Client: I have an 88-residue minibinder aimed at human MGME1 (UniProt Q9BQP7).

The target sequence is: VPQNWFPIFNPERSDKPNASDPSVPLKIPLQRNVIPSVTRVLQQTMTKQQVFLLERWKQRMILELGEDGFKEYTSNVFLQGKRFHEALESILSPQETLKERDENLLKSGYIESVQHILKDVSGVRALESAVQHETLNYIGLLDCVAEYQGKLCVIDWKTSEKPKPFIQSTFDNPLQVVAYMGAMNHDTNYSFQVQCGLIVVAYKDGSPAHPHFMDAELCSQYWTKWLLRLEEYTEKKKNQ

The starting design is: SPERLEEIIRKLEEAVKLFEEGKIDEALDILWEVLEELLELIEETGDPELYEILLRVMDALDLIDYGRPEEAIRILEEAIRRLEELIE

The predicted pose of the binder on its target:
């Protein structure tokens, strides 16, 4: 049980968009500051299990590809992920028709992988937008806030080399989603709140992406785990 | 510690039962707990057989994600037998 508990939801906010809300999705700029990002908190508080799995994966990849091959592989994975997120932001922007650059990005297997999910996504409210939790002192950059099958969600897009049909296989992704959600729900740049989450895992070969829907109860359970990771991070920084 | 090994065996047996009943999420939660407990025992003892058993549990987790649950169950049953040998 975290010592500094704080609610994930804001009872003063509606989960229904105001009719006068802008038709263009919010894109709050990320500002540099000294408070930690969600991803840094998670990276600095990895469990022994997570560290073991990561190190074993690295060792096996280096054995297979060599040091230089592994560096090239990880660089390509990073670039593909960046291009995937750029393509999704372009696709989901209501003001844009497809540009020539977007056509090349749409030839990605990852984009093919998510097509069946995108058909169920509507009412985009935010894209690549900063969130800050001023009370708990953390910041993030969420991928998307939109309706999925009629439920307003914080949506996080992921690429994966392995199938992830079960949420247990997505490691810290649920914590990332709820951390963004909790920050957004208490951030004065946003006038509404979100109570559901969605993790979408996309595949390079175009295989159907796996959606992992998180209702409010599941989000609350992961929120507690996020608060523990944030406390651990804070304690580690005090001792450095 | 035979008590900690016995608890890991019980968890593995429960996970196999849950997989057979189609309760995949619950079974996966248990397997991740087993992995953590095996890592702690390996750190404490340095036992190479426990490390080999850990790797088999990891193989089973991968097989579940790849949609091959019958193969995963067989691997977990093998892991149980190997743990039982360590107690004896």
């Amino acid at each position: 049980v975290p010592q500094n508990w704080f609610p994930i939801f804001n009872p003063e906010r509606s989960d229904k968009p105001n009719a006068s809300d802008p038709s263009v999705p919010l894109k709050i700029p990320l500002q540099r500051n000294v408070i930690p990002s969600v991803t840094r908190v998670l990276q600095q508080t990895m469990t022994k299990q997570q560290v073991f799995l990561l190190e074993r994966w690295k060792q096996r990849m280096i054995l297979e590809l060599g040091e230089d091959g592994f560096k090239e592989y990880t660089s390509n994975v990073f670039l593909q992920g960046k291009r995937f997120h750029e393509a999704l932001e372009s696709i989901l922007s209501p003001q844009e028709t497809l540009k020539e650059r977007d056509e090349n990005l749409l030839k990605s297997g990852y984009i093919e992988s998510v097509q069946h999910i995108l058909k169920d996504v509507s009412g985009v409210r935010a894209l690549e937008s900063a969130v800050q939790h001023e009370t708990l002192n953390y910041i993030g950059l969420l991928d998307c806030v939109a309706e999925y099958q009629g439920k307003l969600c914080v949506i996080d897009w992921k690429t994966s080399e392995k199938p992830k049909p079960f949420i247990q296989s997505t490691f810290d992704n649920p914590l990332q989603v709820v951390a963004y959600m909790g920050a957004m729900n208490h951030d004065t740049n946003y006038s509404f709140q979100v109570q559901c989450g969605l993790i979408v895992v996309a595949y390079k070969d175009g295989s159907p992406a796996h959606p992992h829907f998180m209702d409010a109860e599941l989000c609350s359970q992961y929120w507690t785990k996020w608060l523990l990771r944030l406390e651990e991070y804070t304690e580690k920084k005090k001792n450095q | 510690s035979p008590e900690r090994l016995e608890e890991i065996i019980r968890k593995l047996e429960e996970a196999v039962k849950l997989f057979e009943e189609g309760k995949i999420d619950e079974a996966l939660d248990i397997l991740w707990e087993v992995l953590e407990e095996l890592l702690e025992l390996i750190e404490e003892t340095g036992d190479p057989e426990l490390y080999e058993i850990l790797l088999r549990v990891m193989d089973a987790l991968d097989l579940i994600d790849y949609g091959r649950p019958e193969e995963a169950i067989r691997i977990l049953e093998e892991a149980i037998r190997r743990l039982e040998e360590l107690i004896e």

How does it sit?

Consultant: Helices 2 and 3 of the binder span two target patches. At a target helix, binder L39, Y51 and L54 gather around target F52, binder L55 and M58 lie against R56, and binder E43 forms a salt bridge with K48. At the other patch, binder I24, L28 and I64 meet target F166, while binder D29 and D65 hydrogen-bond to Q168 and S169, respectively. Binder W32 links the patches, touching target Q49, L53 and F171. All structures and binding outcomes here come from computation, not experiment.

Client: The first trial is D to Q at position 25 of the binder. What happens?

Consultant: It is expected to make no real difference. Both side chains rest against target Q168 from helix 2, suggesting that this contact doesn't need a negative charge. The starting sequence remains the working design, our reference for comparison.

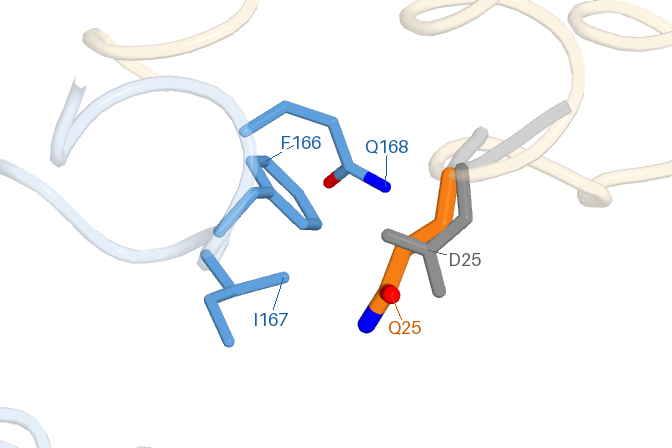
D to Q at position 25 near target F166, I167 and Q168, with the old side chain gray, the new one orange and target residues blue. Throughout, dashed lines are the polar contacts of just the one model drawn; the text follows the consensus of the predictions, so the two can differ.

Client: What about D to E at position 25 with E to Q at position 43?

Consultant: Predicted binding stays about level. The longer E25 still meets target Q168. Further along helix 2, neutral Q43 gives up the salt bridge and only grazes target K48, so that charge pair appears dispensable here. Neither substitution is kept.

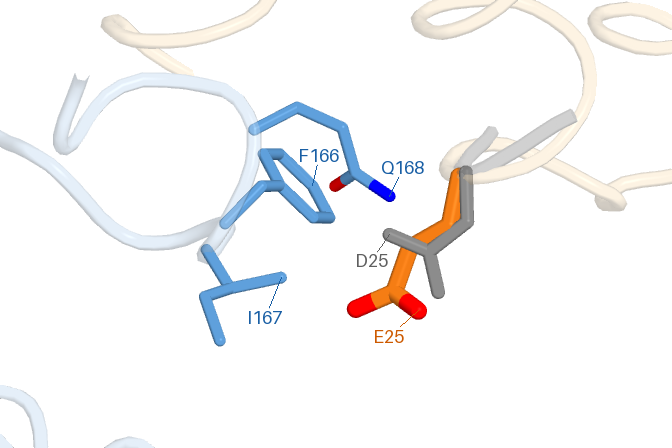
D to E at position 25, with target F166, I167 and Q168.

Client: And D to Y at position 29 with E to H at position 36?

Consultant: That pair is expected to hurt, and is dropped. Y29 lies against target Q168 and hydrogen-bonds to target Y222, but the aspartate's hydrogen bond to Q168 is gone. Position 36 hardly reaches target Q49 either way. Losing the Q168 bond may outweigh the gains, which include a salt bridge from binder E40 to target K48, though neither substitution is tested alone.

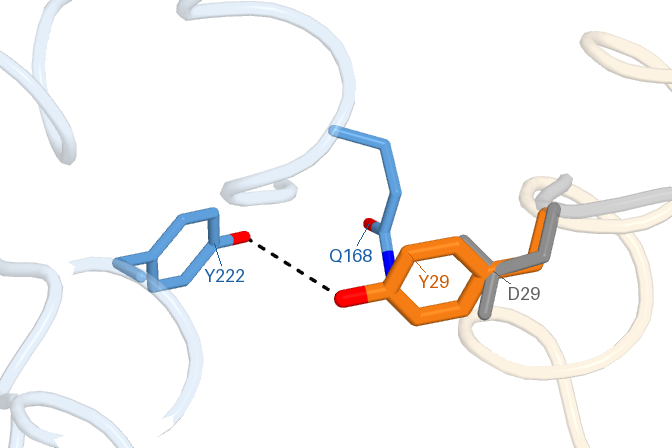
D to Y at position 29, with target Q168 and Y222.

Client: How does I to L at position 24 fare alongside D to E at position 25?

Consultant: The prediction is essentially unchanged, so the working design stands. On helix 2, leucine meets target F166 as the equally sized isoleucine does. E25 touches both F166 and Q168 on the target, without evident benefit.

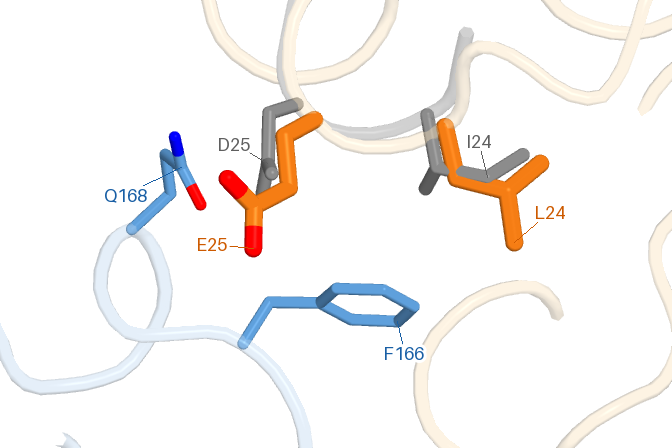
I to L at position 24 and D to E at position 25, with target F166 and Q168.

Client: Suppose D to E at position 25 comes with L to M at position 54.

Consultant: This is expected to help slightly, and both enter the working design. Glutamate's extra carbon lets it span target F166 and Q168, while M54 on helix 3 keeps a hydrophobic contact with target F52. E25 has the same reach in the previous trial, so these contacts don't fully explain the gain.

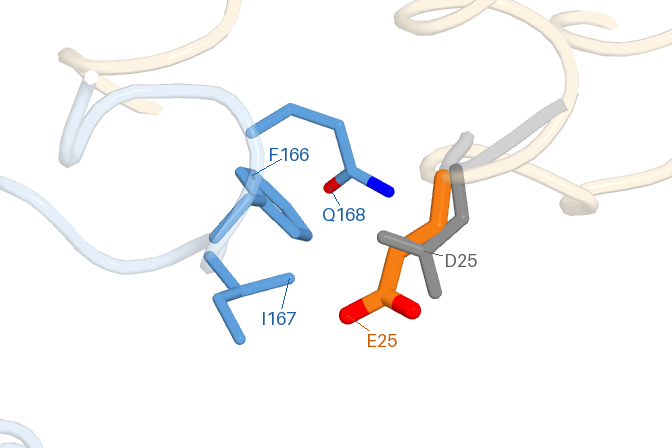
D to E at position 25, beside target F166, I167 and Q168.

Client: What follows from I to M at position 24 with M to L at position 54?

Consultant: Together they are expected to help a little. M24 stays against target F166, and the restored L54 against F52. Elsewhere, binder W32 gains a hydrogen bond to the backbone of target Q168 and binder L35 meets Q49, while binder L39 leaves K48. Flexible methionine may let helix 2 settle differently. The working design now differs from the start by M24 and E25.

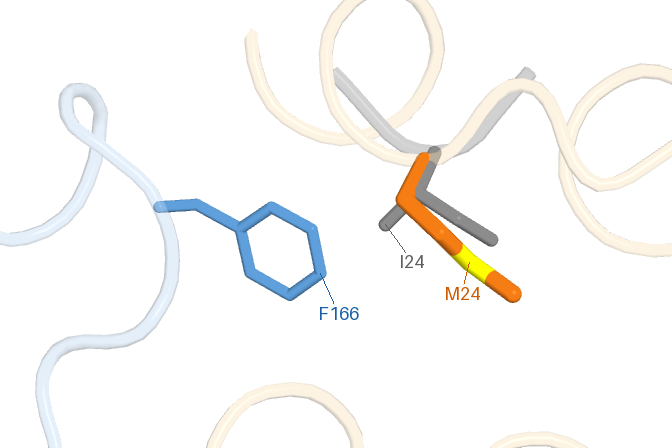
I to M at position 24, with target F166.

Client: How about M to I at position 24 with E to S at position 25?

Consultant: These are expected to hurt slightly, so neither stays. Serine hydrogen-bonds to target Q168 through both backbone and side chain, but falls short of target F166, which I24 still touches. Binder W32 loses its bond to the Q168 backbone, and binder D29 its packing there. The new hydrogen bonds apparently don't repay those losses.

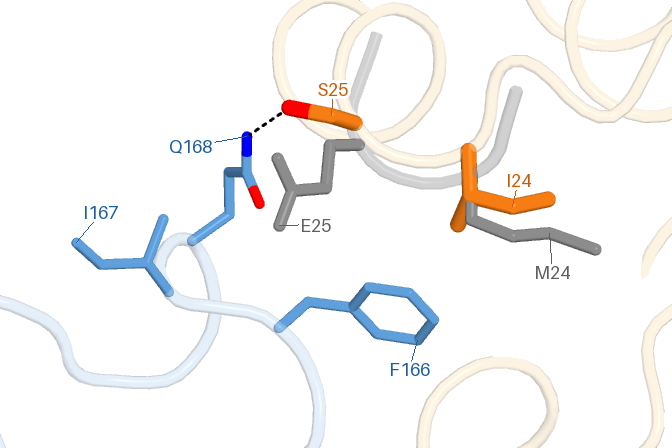
M to I at position 24 and E to S at position 25, with target F166, I167 and Q168.

Client: And M to I at position 24 with E to M at position 36?

Consultant: The combination is expected to hurt and is set aside. M36 lies against target K48 and Q49, where glutamate only brushes Q49. However, binder E25 leaves target F166, and binder W32 again loses its bond to Q168. Added contact at one patch may come at the other's expense, but either substitution could be responsible.

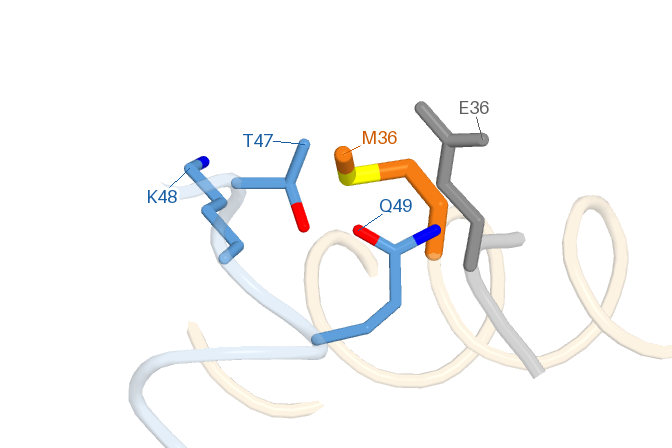
E to M at position 36, with target T47, K48 and Q49.

Client: What does M to I at position 24 do with L to V at position 39?

Consultant: It too is expected to hurt, leaving the working design as it is. The shorter valine on helix 2 touches target K48 and Q49 but misses F52, and binder W32 loses both its packing and its backbone hydrogen bond with Q49. Leucine's reach plausibly matters, although I24 is common to this setback and the previous two.

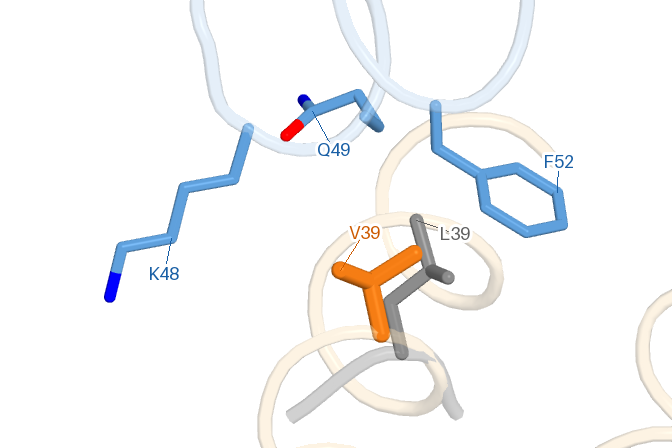
L to V at position 39, with target K48, Q49 and F52.

Client: What about M to I at position 58 with L to M at position 61?

Consultant: These helix 3 substitutions are expected to help, and both join the working design. I58 keeps target F52 and L53 while letting go of R56. Position 61 has no lasting target contact before or after. Binder E36 now meets target Q49, and binder L39 regains K48. Compact isoleucine may suit the hydrophobic patch, or M61 may adjust the binder's own packing; the trial can't separate them.

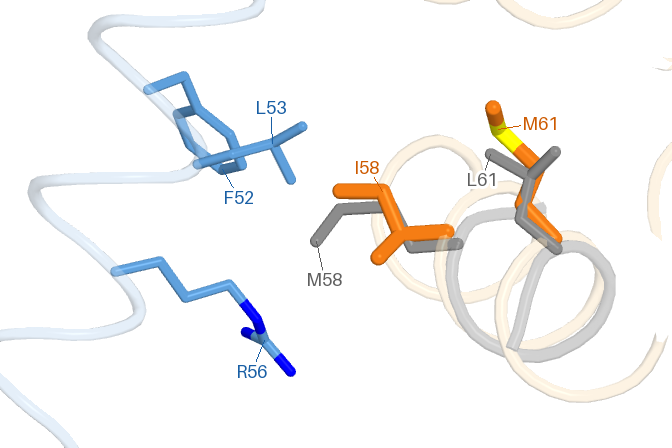
M to I at position 58 and L to M at position 61, with target F52, L53 and R56.

Client: Take L to I at position 39 and L to I at position 54. What then?

Consultant: They are expected to hurt, so both leucines stay. Position 39 still touches target K48, Q49 and F52, and position 54 still touches F52, so the contacts offer no explanation. Isoleucine branches closer to the backbone, which might fit less comfortably around that ring.

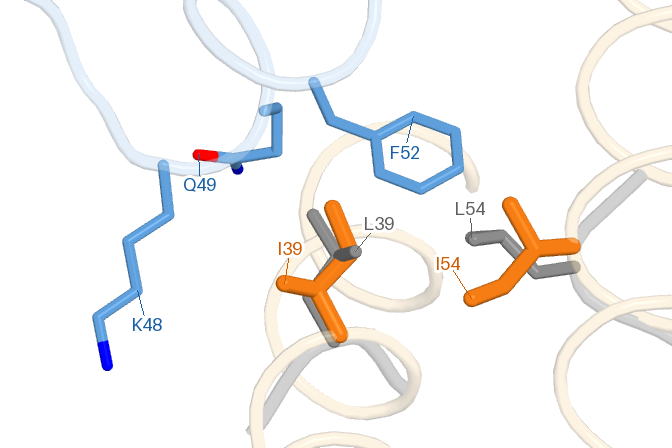
L to I at positions 39 and 54, with target K48, Q49 and F52.

Client: And L to I at position 39 with L to I at position 55?

Consultant: No appreciable change is expected, and neither is adopted. I39 keeps the same partners, I55 remains against target F52 and R56, and binder D59 gains a salt bridge with R56. This points toward position 54 as the previous trial's problem, unless the new bridge masks a cost at position 39.

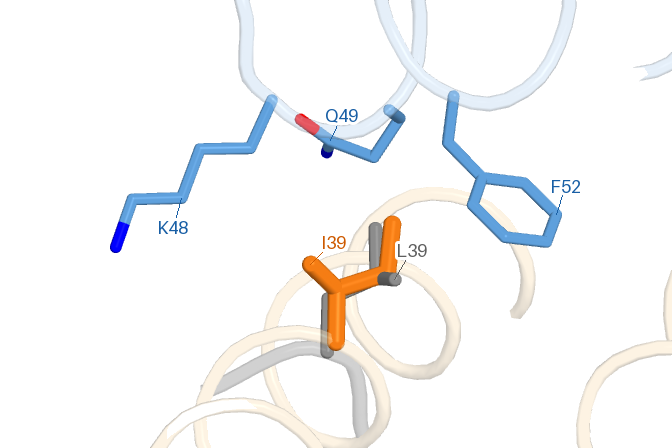
L to I at position 39, with target K48, Q49 and F52.

Client: How do M to W at position 61 and Y to E at position 66 fare?

Consultant: The pair is expected to hurt and isn't carried forward. W61 reaches target Q168 and F171 and hydrogen-bonds to S169, but binder D29 and W32 both lose their hydrogen bonds to Q168. E66 scarcely meets target P163, where tyrosine offers a ring to pack against proline. Crowding by tryptophan, loss of that ring, or both could be the cause.

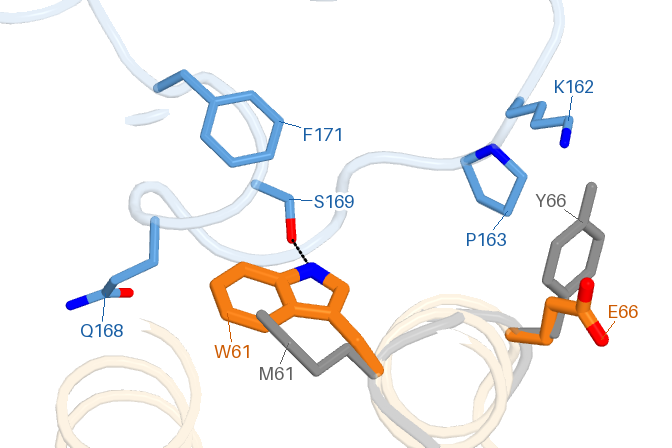
M to W at position 61 and Y to E at position 66, with target P163, Q168, S169 and F171.

Client: What happens with I to Y at position 58?

Consultant: On its own, this substitution is expected to hurt, so I58 stays. Tyrosine keeps target L53 but loses F52. Its large, rigid ring probably can't settle against both as isoleucine does.

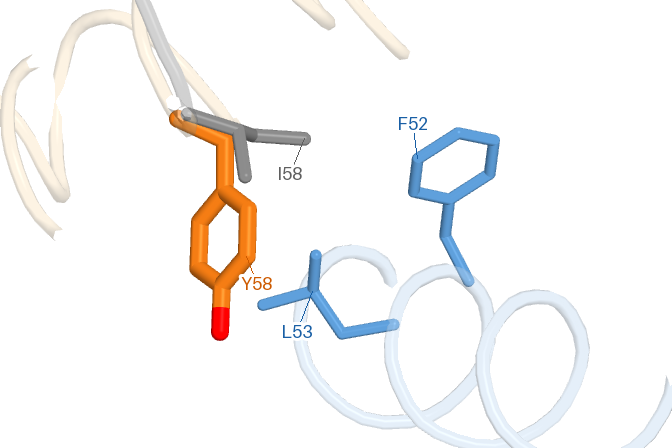
I to Y at position 58, with target F52 and L53.

Client: Which design comes out best overall?

Consultant: It is this one: SPERLEEIIRKLEEAVKLFEEGKMEEALDILWEVLEELLELIEETGDPELYEILLRVIDAMDLIDYGRPEEAIRILEEAIRRLEELIE

It carries I to M at position 24, D to E at position 25, M to I at position 58 and L to M at position 61. Together they are expected to help greatly relative to the start, and the interface is predicted with confidence.

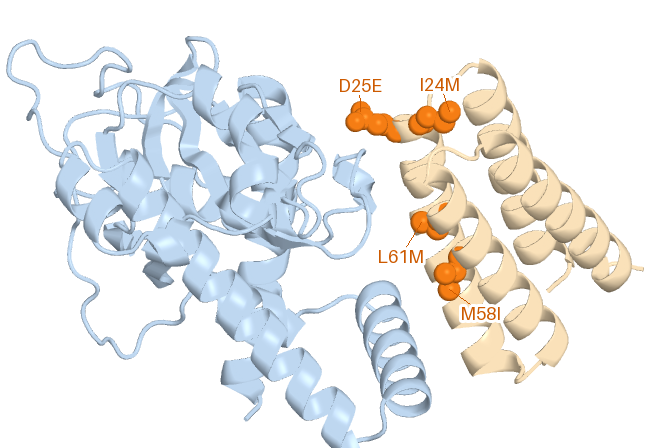
The final complex, with the target pale blue, the binder pale orange and side chains that differ from the start as orange spheres.

Client: So what does this target want from a binder?

Consultant: The predictions favor hydrophobic cover for its F52 and F166. Binder L39, Y51, L54, L55 and I58 surround the first, mostly with medium-sized aliphatic side chains. Binder M24, L28 and I64 meet the second, joined by the long E25. Between the patches, the favored design has tryptophan at position 32, with aspartates at 29 and 65 hydrogen-bonding to target Q168 and S169. It also keeps binder Y66 against target P163.

The predictions disfavor tyrosine at position 58. Less certainly, because the substitutions come paired, they disfavor valine at 39, isoleucine at 54, a return to isoleucine at 24, and large aromatics at 29 or 61. New contacts that come at the cost of existing hydrogen bonds to target Q168 are repeatedly a poor trade in these models.